Shaping a nanobody against SdhE

Look first at an aspartate on one of the target's helices, a negative charge at the edge of a patch of methionines, leucines and other greasy side chains. The target is the FAD assembly factor SdhE from Stappiaceae, and our binder is a nanobody of 116 residues.

Here is the target: MHMPFPFDRNAYHHEHERPRNERLVFLRSEAERLQLVDMWEMILTADYQVSDIEKLDYERREEFLDVIELLVKAFDA

Here is the starting binder: QVQLVESGGGLVQPRGSLRLSCAASGFTIDIARVSWYRQAPGKEREMVSTILIIIDRRNYSDSVKGRFTISRDNAKNTVYLHMNSLKPEDTAVYYCNAYFNNQRPWGQGTQVTVSS

The predicted pose of the binder on its target:
Amino acid sequence: MHMPFPFDRNAYHHEHERPRNERLVFLRSEAERLQLVDMWEMILTADYQVSDIEKLDYERREEFLDVIELLVKAFDA
Amino acid sequence: QVQLVESGGGLVQPRGSLRLSCAASGFTIDIARVSWYRQAPGKEREMVSTILIIIDRRNYSDSVKGRFTISRDNAKNTVYLHMNSLKPEDTAVYYCNAYFNNQRPWGQGTQVTVSS
């Protein structure tokens, strides 16, 4: 049985909390800035059959983030 | 204006082949997901195939795997559905749908009829 995270997901995310995944936080911020959040969620549901990223194991999450990164780069170009 | 236009439907014999086209205008497909759906009379619309263009990730429903191929031509802003080994149960109206930004345009559909 897998635990999705070792710590509370929403405890503290400011000066007193180490980020759970700096790549995830950064790419989520970029997706929000570029209005790609609905694409983010559509890829999770269509390709990974989950409703949120916390349900992916580490390797599947990194693969998903690779896709998001390509979309971010293509949109900024 | 954002538009999708399907074409290429028709009447075809069992085991025949057909190529559907989904031409997009008003946006580029490069960062889109484009999908084919179908709806037979009295049935719910079901996904047939989908492509996430930027990474060329292609998926198929179990009922069409090995017989249908989705492809794209970014220069023509068009997605194709290549249908082979057609069966009477493939008879339906085929729709393309795109997902990009905050929009989800649909085409008007093209009829495919497979008759014995």
């Amino acid at each position: 049985m897998h635990m999705p995270f070792p710590f509370d997901r929403n405890a503290y995310h400011h000066e007193h909390e180490r980020p759970r995944n700096e790549r995830l936080v950064f790419l989520r911020s970029e997706a929000e800035r570029l209005q790609l959040v609905d694409m983010w969620e559509m890829i999770l549901t269509a390709d990974y059959q989950v409703s949120d990223i916390e349900k992916l194991d580490y390797e599947r999450r990194e693969e998903f983030l690779d896709v998001i990164e390509l979309l971010v780069k293509a949109f900024d170009a | 204006q954002v538009q999708l236009v399907e074409s290429g439907g028709g009447l075809v014999q069992p085991r025949g082949s057909l190529r559907l086209s989904c031409a997009a205008s008003g946006f580029t497909i490069d960062i889109a997901r484009v999908s084919w759906y179908r709806q037979a009379p009295g049935k719910e619309r079901e996904m047939v195939s989908t492509i996430l263009i930027i990474i060329d990730r292609r998926n198929y429903s179990d009922s069409v795997k090995g017989r249908f191929t989705i492809s794209r031509d970014n220069a023509k802003n068009t997605v194709y559905l290549h249908m082979n080994s057609l069966k009477p149960e493939d008879t339906a109206v085929y729709y393309c749908n795109a997902y990009f930004n905050n929009q989800r345009p649909w085409g008007q559909g093209t009829q495919v009829t497979v008759s014995s």

All structures here are predicted, and every change in binding is a computer model's judgment of them, with nothing measured. Numbering is sequential along each chain, rather than by an antibody scheme. We compare each variant with the reference, the best design up to that point.

Our aspartate is the target's Asp47. At the outset, the binder's Arg33 in CDR1 and Arg57 in CDR2 both pair with it, while CDR3 lies by the target's Asp38, Met39 and Met42.

We begin with N102G in CDR3, where the asparagine only grazes the target's Gln35 and Asp38. The target is predicted to associate less readily with this variant than with the reference. No reliable pose emerges, and such light contacts do little to explain the loss.

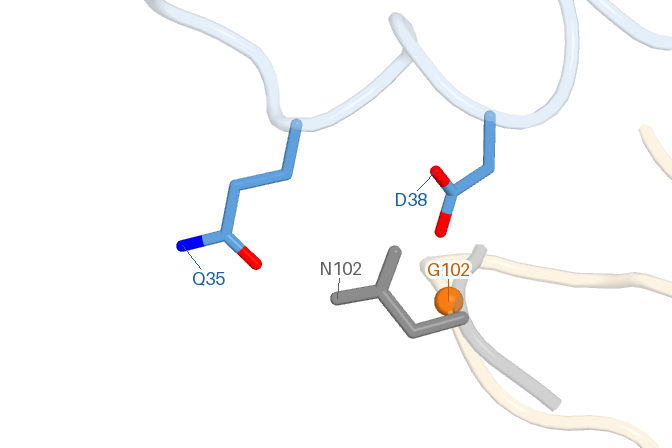
N102G near the target's Gln35 and Asp38, with the old side chain in gray, the new in orange and target residues in blue. These views use one predicted model apiece and draw its polar contacts as dashes; the text counts only contacts that most of the models share.

R57D replaces the arginine that forms salt bridges with the target's Asp47 and Glu63 and a hydrogen bond with Tyr48. Its predicted binding falls far below that of the reference. The pose is uncertain, but a negative charge facing acidic residues probably turns attraction into repulsion.

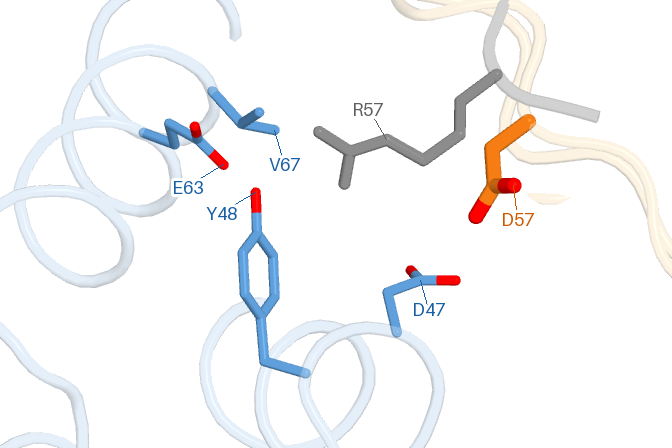
R57D with the target's Asp47, Tyr48, Glu63 and Val67.

Now take I31K and Y99F together. In CDR1, Ile31 rests on the target's Ala74 and Phe75. In CDR3, Tyr99 lies against the target's Asp38, Met39 and Met42 and hydrogen-bonds to the Asp38 backbone. The pair is predicted to be highly beneficial, and it becomes the reference. Lys31 stays on Phe75, Phe99 keeps the packing without the hydrogen bond, and the binder's Ile54 and Ile55 change partners. A plain ring may suit the methionines better, but we cannot divide the credit between the replacements.

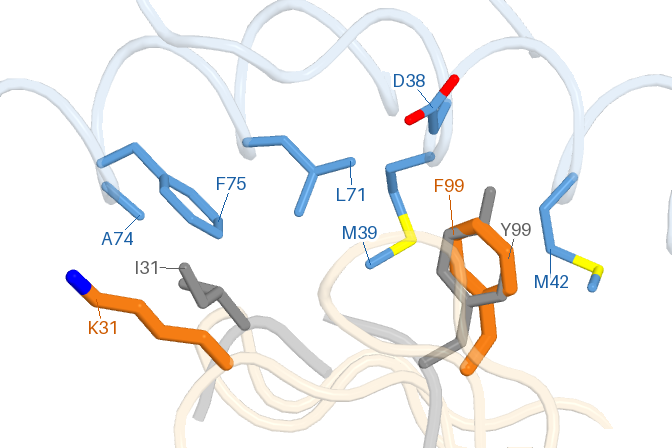
I31K and Y99F with the target's Asp38, Met39, Met42, Leu71, Ala74 and Phe75.

R33Y changes the arginine that now leans on the target's Met39 and Met42 while pairing with Asp47. The swap is expected to leave an about equally good binder, so the reference stands. Tyrosine keeps both methionines, reaches the target's Ile43 and hydrogen-bonds to Asp47. The added packing and hydrogen bonding may just repay the lost salt bridge.

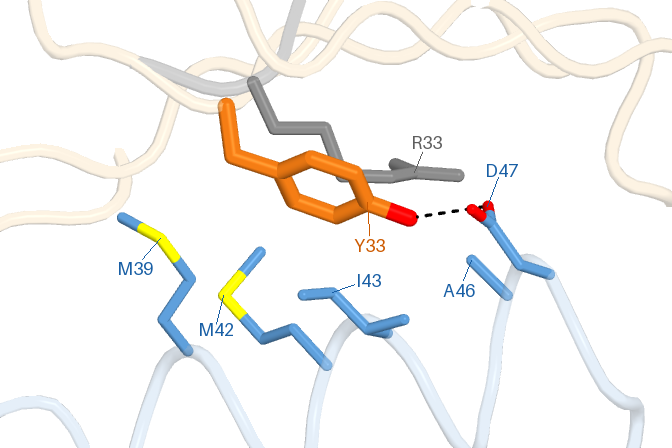
R33Y with the target's Met39, Met42, Ile43, Ala46 and Asp47.

F99P puts proline in place of the ring lying across the target's Asp38, Met39 and Met42. The result is a large loss of predicted affinity. Proline touches only Met42; it presumably cannot span the patch, and it may also constrain the loop.

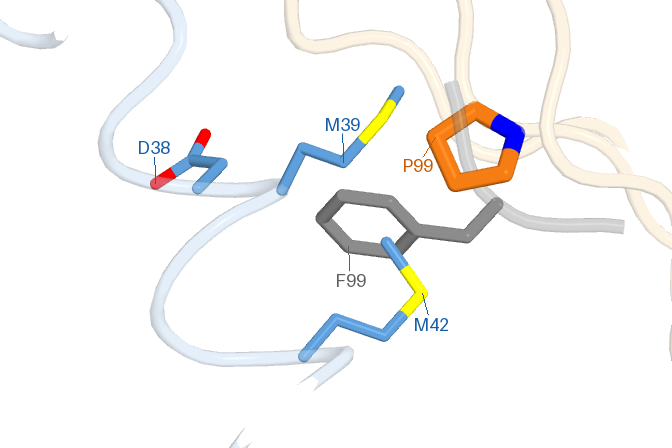
F99P with the target's Asp38, Met39 and Met42.

F99W offers those same target residues a larger ring in place of phenylalanine. In the modelled complex, this variant binds far less favorably than the reference. Tryptophan also keeps only Met42, and the binder's Asn102 and Arg104 lose packing. Alongside proline, this suggests a spot that needs a side chain of just the right size and shape.

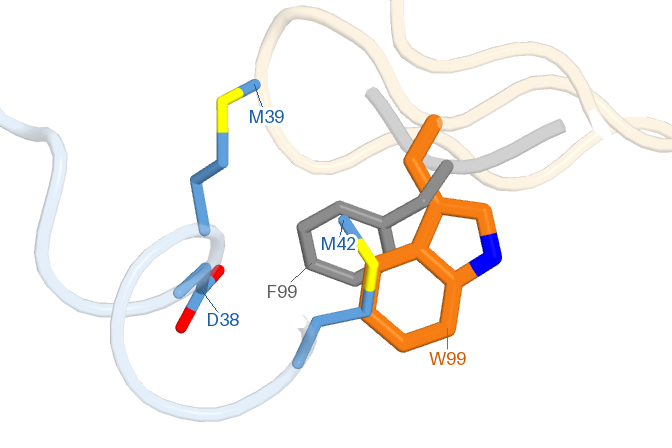
F99W with the target's Asp38, Met39 and Met42.

N101G removes a CDR3 side chain that has no steady contact with the target. This variant is predicted to associate more readily, and we carry it forward. Glycine brushes the target's Gln35, Leu36, Asp38, Met39 and Phe75, and the binder's Ile54 returns to the target's Leu70 and Leu71. Losing the side chain probably lets the loop settle closer.

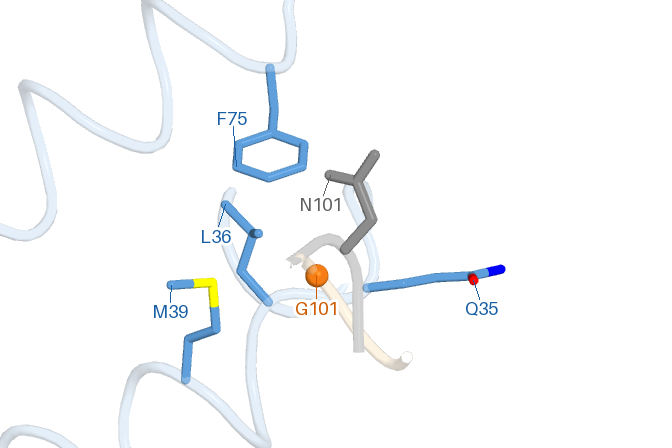
N101G with the target's Gln35, Leu36, Met39 and Phe75, the old binder overlaid on the new pose.

With R57L we return to the arginine that engages the target's Asp47, Glu63 and Tyr48. In predicted binding, the variant badly underperforms the reference. It yields no trustworthy pose. Leucine brings no repelling charge, so losing arginine's polar interactions seems costly in itself.

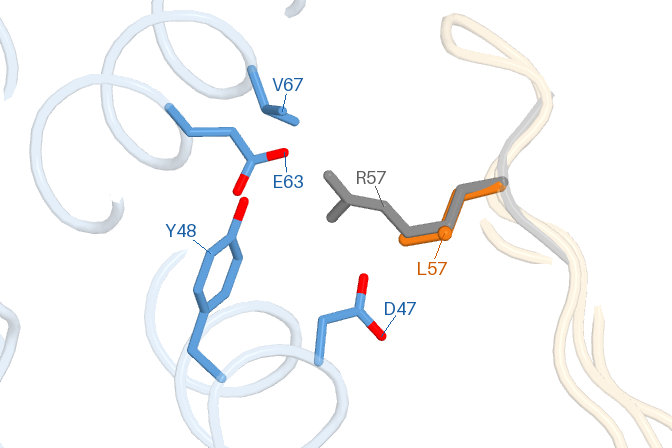
R57L overlaid on the earlier design's pose, with the target's Asp47, Tyr48, Glu63 and Val67.

L52H and R104P come as a pair. Leu52 in CDR2 sits against the target's Ile43, and Arg104 in CDR3 forms a salt bridge with the target's Asp38. Together they are predicted to be highly detrimental. Histidine still meets Ile43, but proline makes no lasting contact, and the binder's Arg57 loses its bridge to Asp47. A polar ring on a greasy surface could be responsible, as could a stiffened loop.

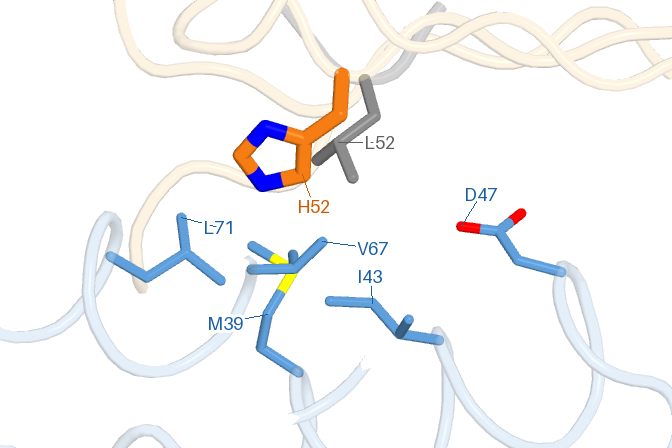
L52H with the target's Met39, Ile43, Asp47, Val67 and Leu71.

Now consider R33Y on the reference that carries Gly101, where Arg33 touches the target's Met42 and pairs with Asp47. The swap is expected to make a stronger binder, and this becomes our reference. Tyrosine packs against Met42, Ile43 and Asp47 and hydrogen-bonds to the aspartate. Notice that the same replacement was neutral earlier. With Gly101 present, the arginine has already lost the target's Met39, so there may be more for a ring to add.

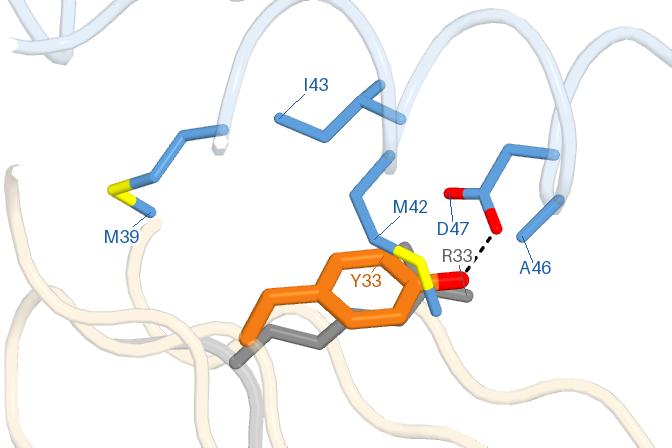
R33Y with the target's Met39, Met42, Ile43, Ala46 and Asp47.

I55L moves a branch point in a CDR2 side chain that lightly touches the target's Val67 and Leu70. Predicted affinity drops sharply. Leucine settles onto Leu70, but the binder's Ile54 loses the target's Leu71, and its Arg57 loses packing on Asp47. Isoleucine's shape may help to position its neighbors.

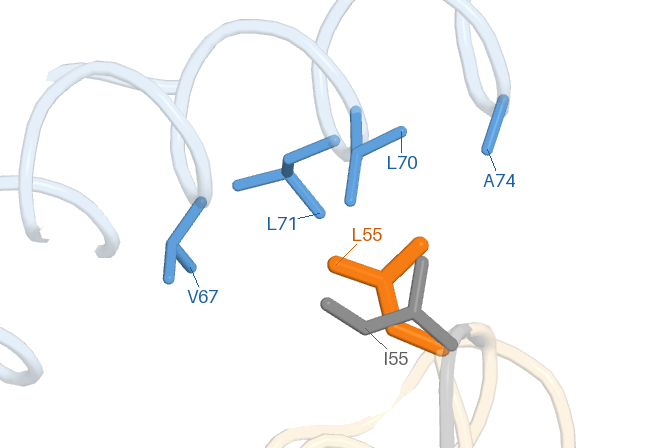
I55L with the target's Val67, Leu70, Leu71 and Ala74, the old binder overlaid on the new pose.

R104E reverses the charge of the arginine that lies against the target's Asp38 in a salt bridge. In the modelled complex, this variant binds about as favorably as the reference, which we keep. Glutamate has no steady target contact. This bridge apparently contributes little, perhaps because water competes for it.

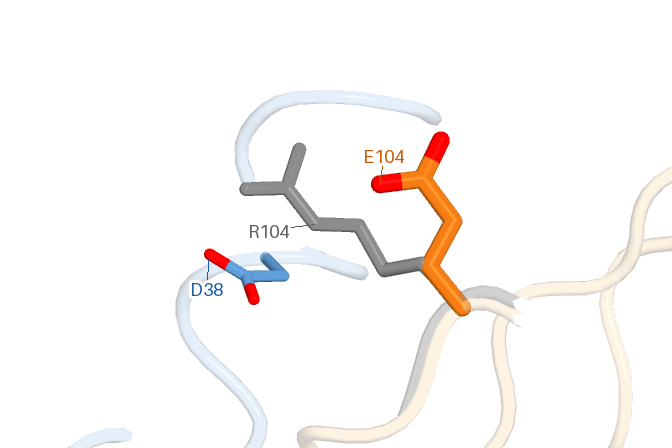
R104E with the target's Asp38.

Next we combine Y33F and L52I. Tyr33 rests on the target's Met42, Ile43 and Asp47, hydrogen-bonding to the last, and Leu52 also rests on Ile43. The target is predicted to associate less readily with this variant. Phenylalanine adds the target's Met39 and Ala46 but lets go of Asp47, while isoleucine stays on Ile43. The missing hydroxyl is a plausible cause, though neither replacement is tested alone.

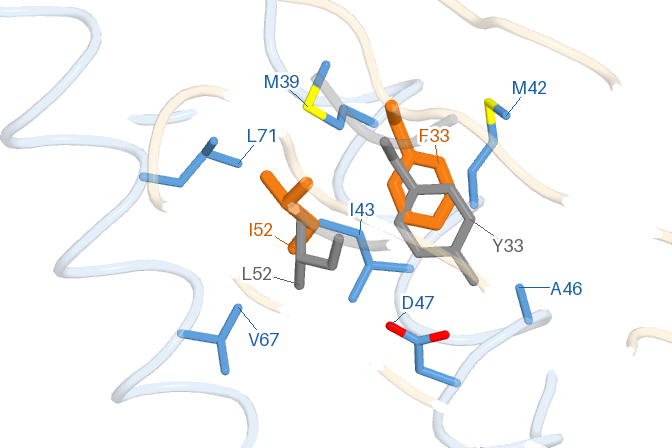
Y33F and L52I with the target's Met39, Met42, Ile43, Ala46, Asp47, Val67 and Leu71.

G101I adds a branched side chain where glycine skims the target's Gln35, Leu36, Asp38, Met39 and Phe75. Its computed binding falls far short of the reference. Isoleucine finds no stable partner, and the binder's Lys31 and Ile54 lose the target's Ala74 and Leu71, respectively. The bulk probably holds the loop away.

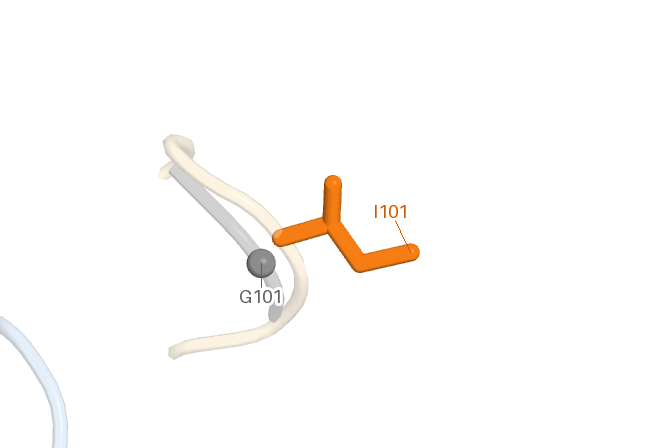
G101I, the old binder overlaid on the new pose, with no target residue near enough to draw.

G101V tries a smaller branched residue in place of that same lightly touching glycine. It is predicted to be strongly detrimental. Valine makes no steady contact either, and the same Ala74 and Leu71 contacts disappear, suggesting that even modest bulk is too much.

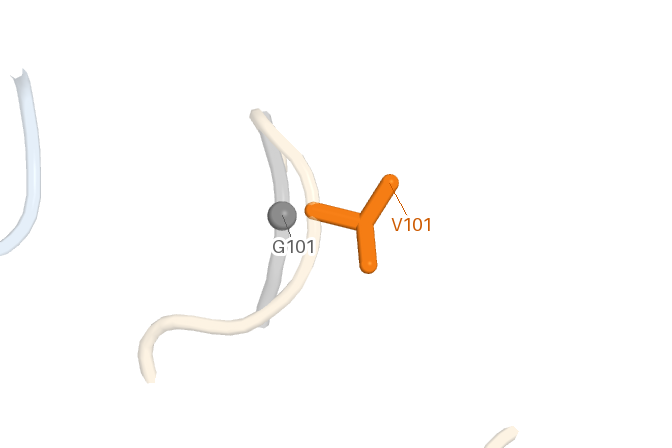
G101V, the old binder overlaid on the new pose, with no target residue near enough to draw.

T50A and R57N both lie in CDR2. Thr50 grazes the target's Asp47, while Arg57 packs against Asp47 and Tyr48, with a salt bridge to the first and a hydrogen bond to the second. The swaps are expected to leave a weaker binder. Alanine loses touch, and asparagine keeps only a hydrogen bond to Asp47. That bond may explain why the loss is milder than with aspartate or leucine at 57, though the accompanying replacement and changed reference cloud the comparison.

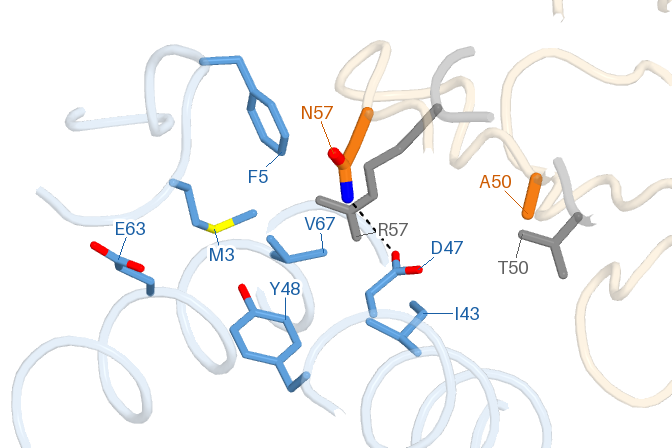
T50A and R57N with target residues including Ile43, Asp47, Tyr48, Glu63 and Val67.

G101D brings a negative charge to where glycine passes close to the target's Asp38 and its neighbors. Predicted affinity falls, though less steeply than with isoleucine or valine. The pose shifts, and aspartate makes no steady contact. Since polar, charged and greasy residues all trail glycine here, limited room or backbone freedom seems a likelier explanation than charge.

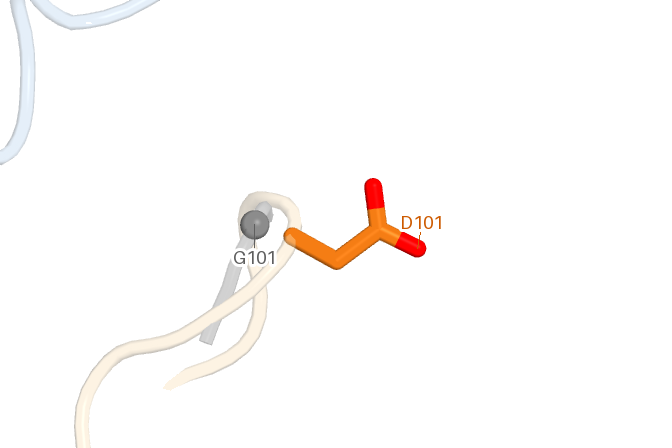
G101D, the old binder overlaid on the new pose, with no target residue near enough to draw.

The best design overall carries I31K, R33Y, Y99F and N101G. Its modelled interface is confident, and it is predicted to bind far better than the start.

Here is its sequence: QVQLVESGGGLVQPRGSLRLSCAASGFTIDKAYVSWYRQAPGKEREMVSTILIIIDRRNYSDSVKGRFTISRDNAKNTVYLHMNSLKPEDTAVYYCNAFFGNQRPWGQGTQVTVSS

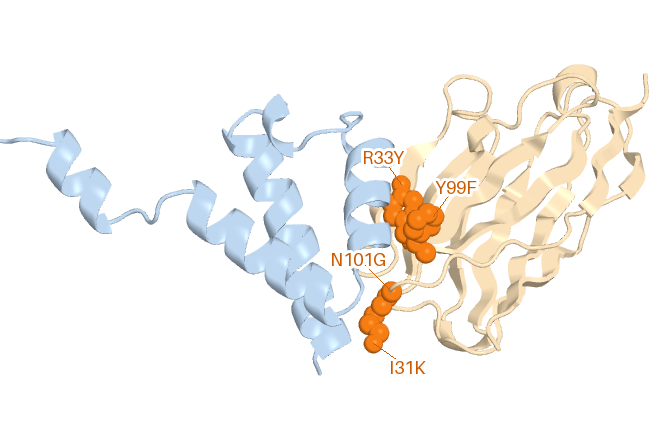
The whole final complex, target in pale blue and binder in pale orange, with side chains that differ from the start as orange spheres.

So what does this target want? At its Asp47, the predictions favor a binder with a long, positive arginine at 57, which also reaches Tyr48, and a tyrosine at 33, which combines a hydrogen bond with packing on Met42 and Ile43. They favor phenylalanine at 99 over the target's Met39 and Met42, glycine at 101, and asparagine at 102, which ends up hydrogen-bonded to the target's Gln35.

The remaining greasy surface is covered by the binder's Leu52 on Ile43, Ile54 on Leu70 and Leu71, Lys31 on Ala74 and Phe75, and Phe100 on Phe75, although none of these is tested in isolation. The charge at 104 appears to matter little. The predictions argue against an acidic or greasy residue at 57, proline or tryptophan at 99, leucine in place of Ile55, and every side chain tried at 101.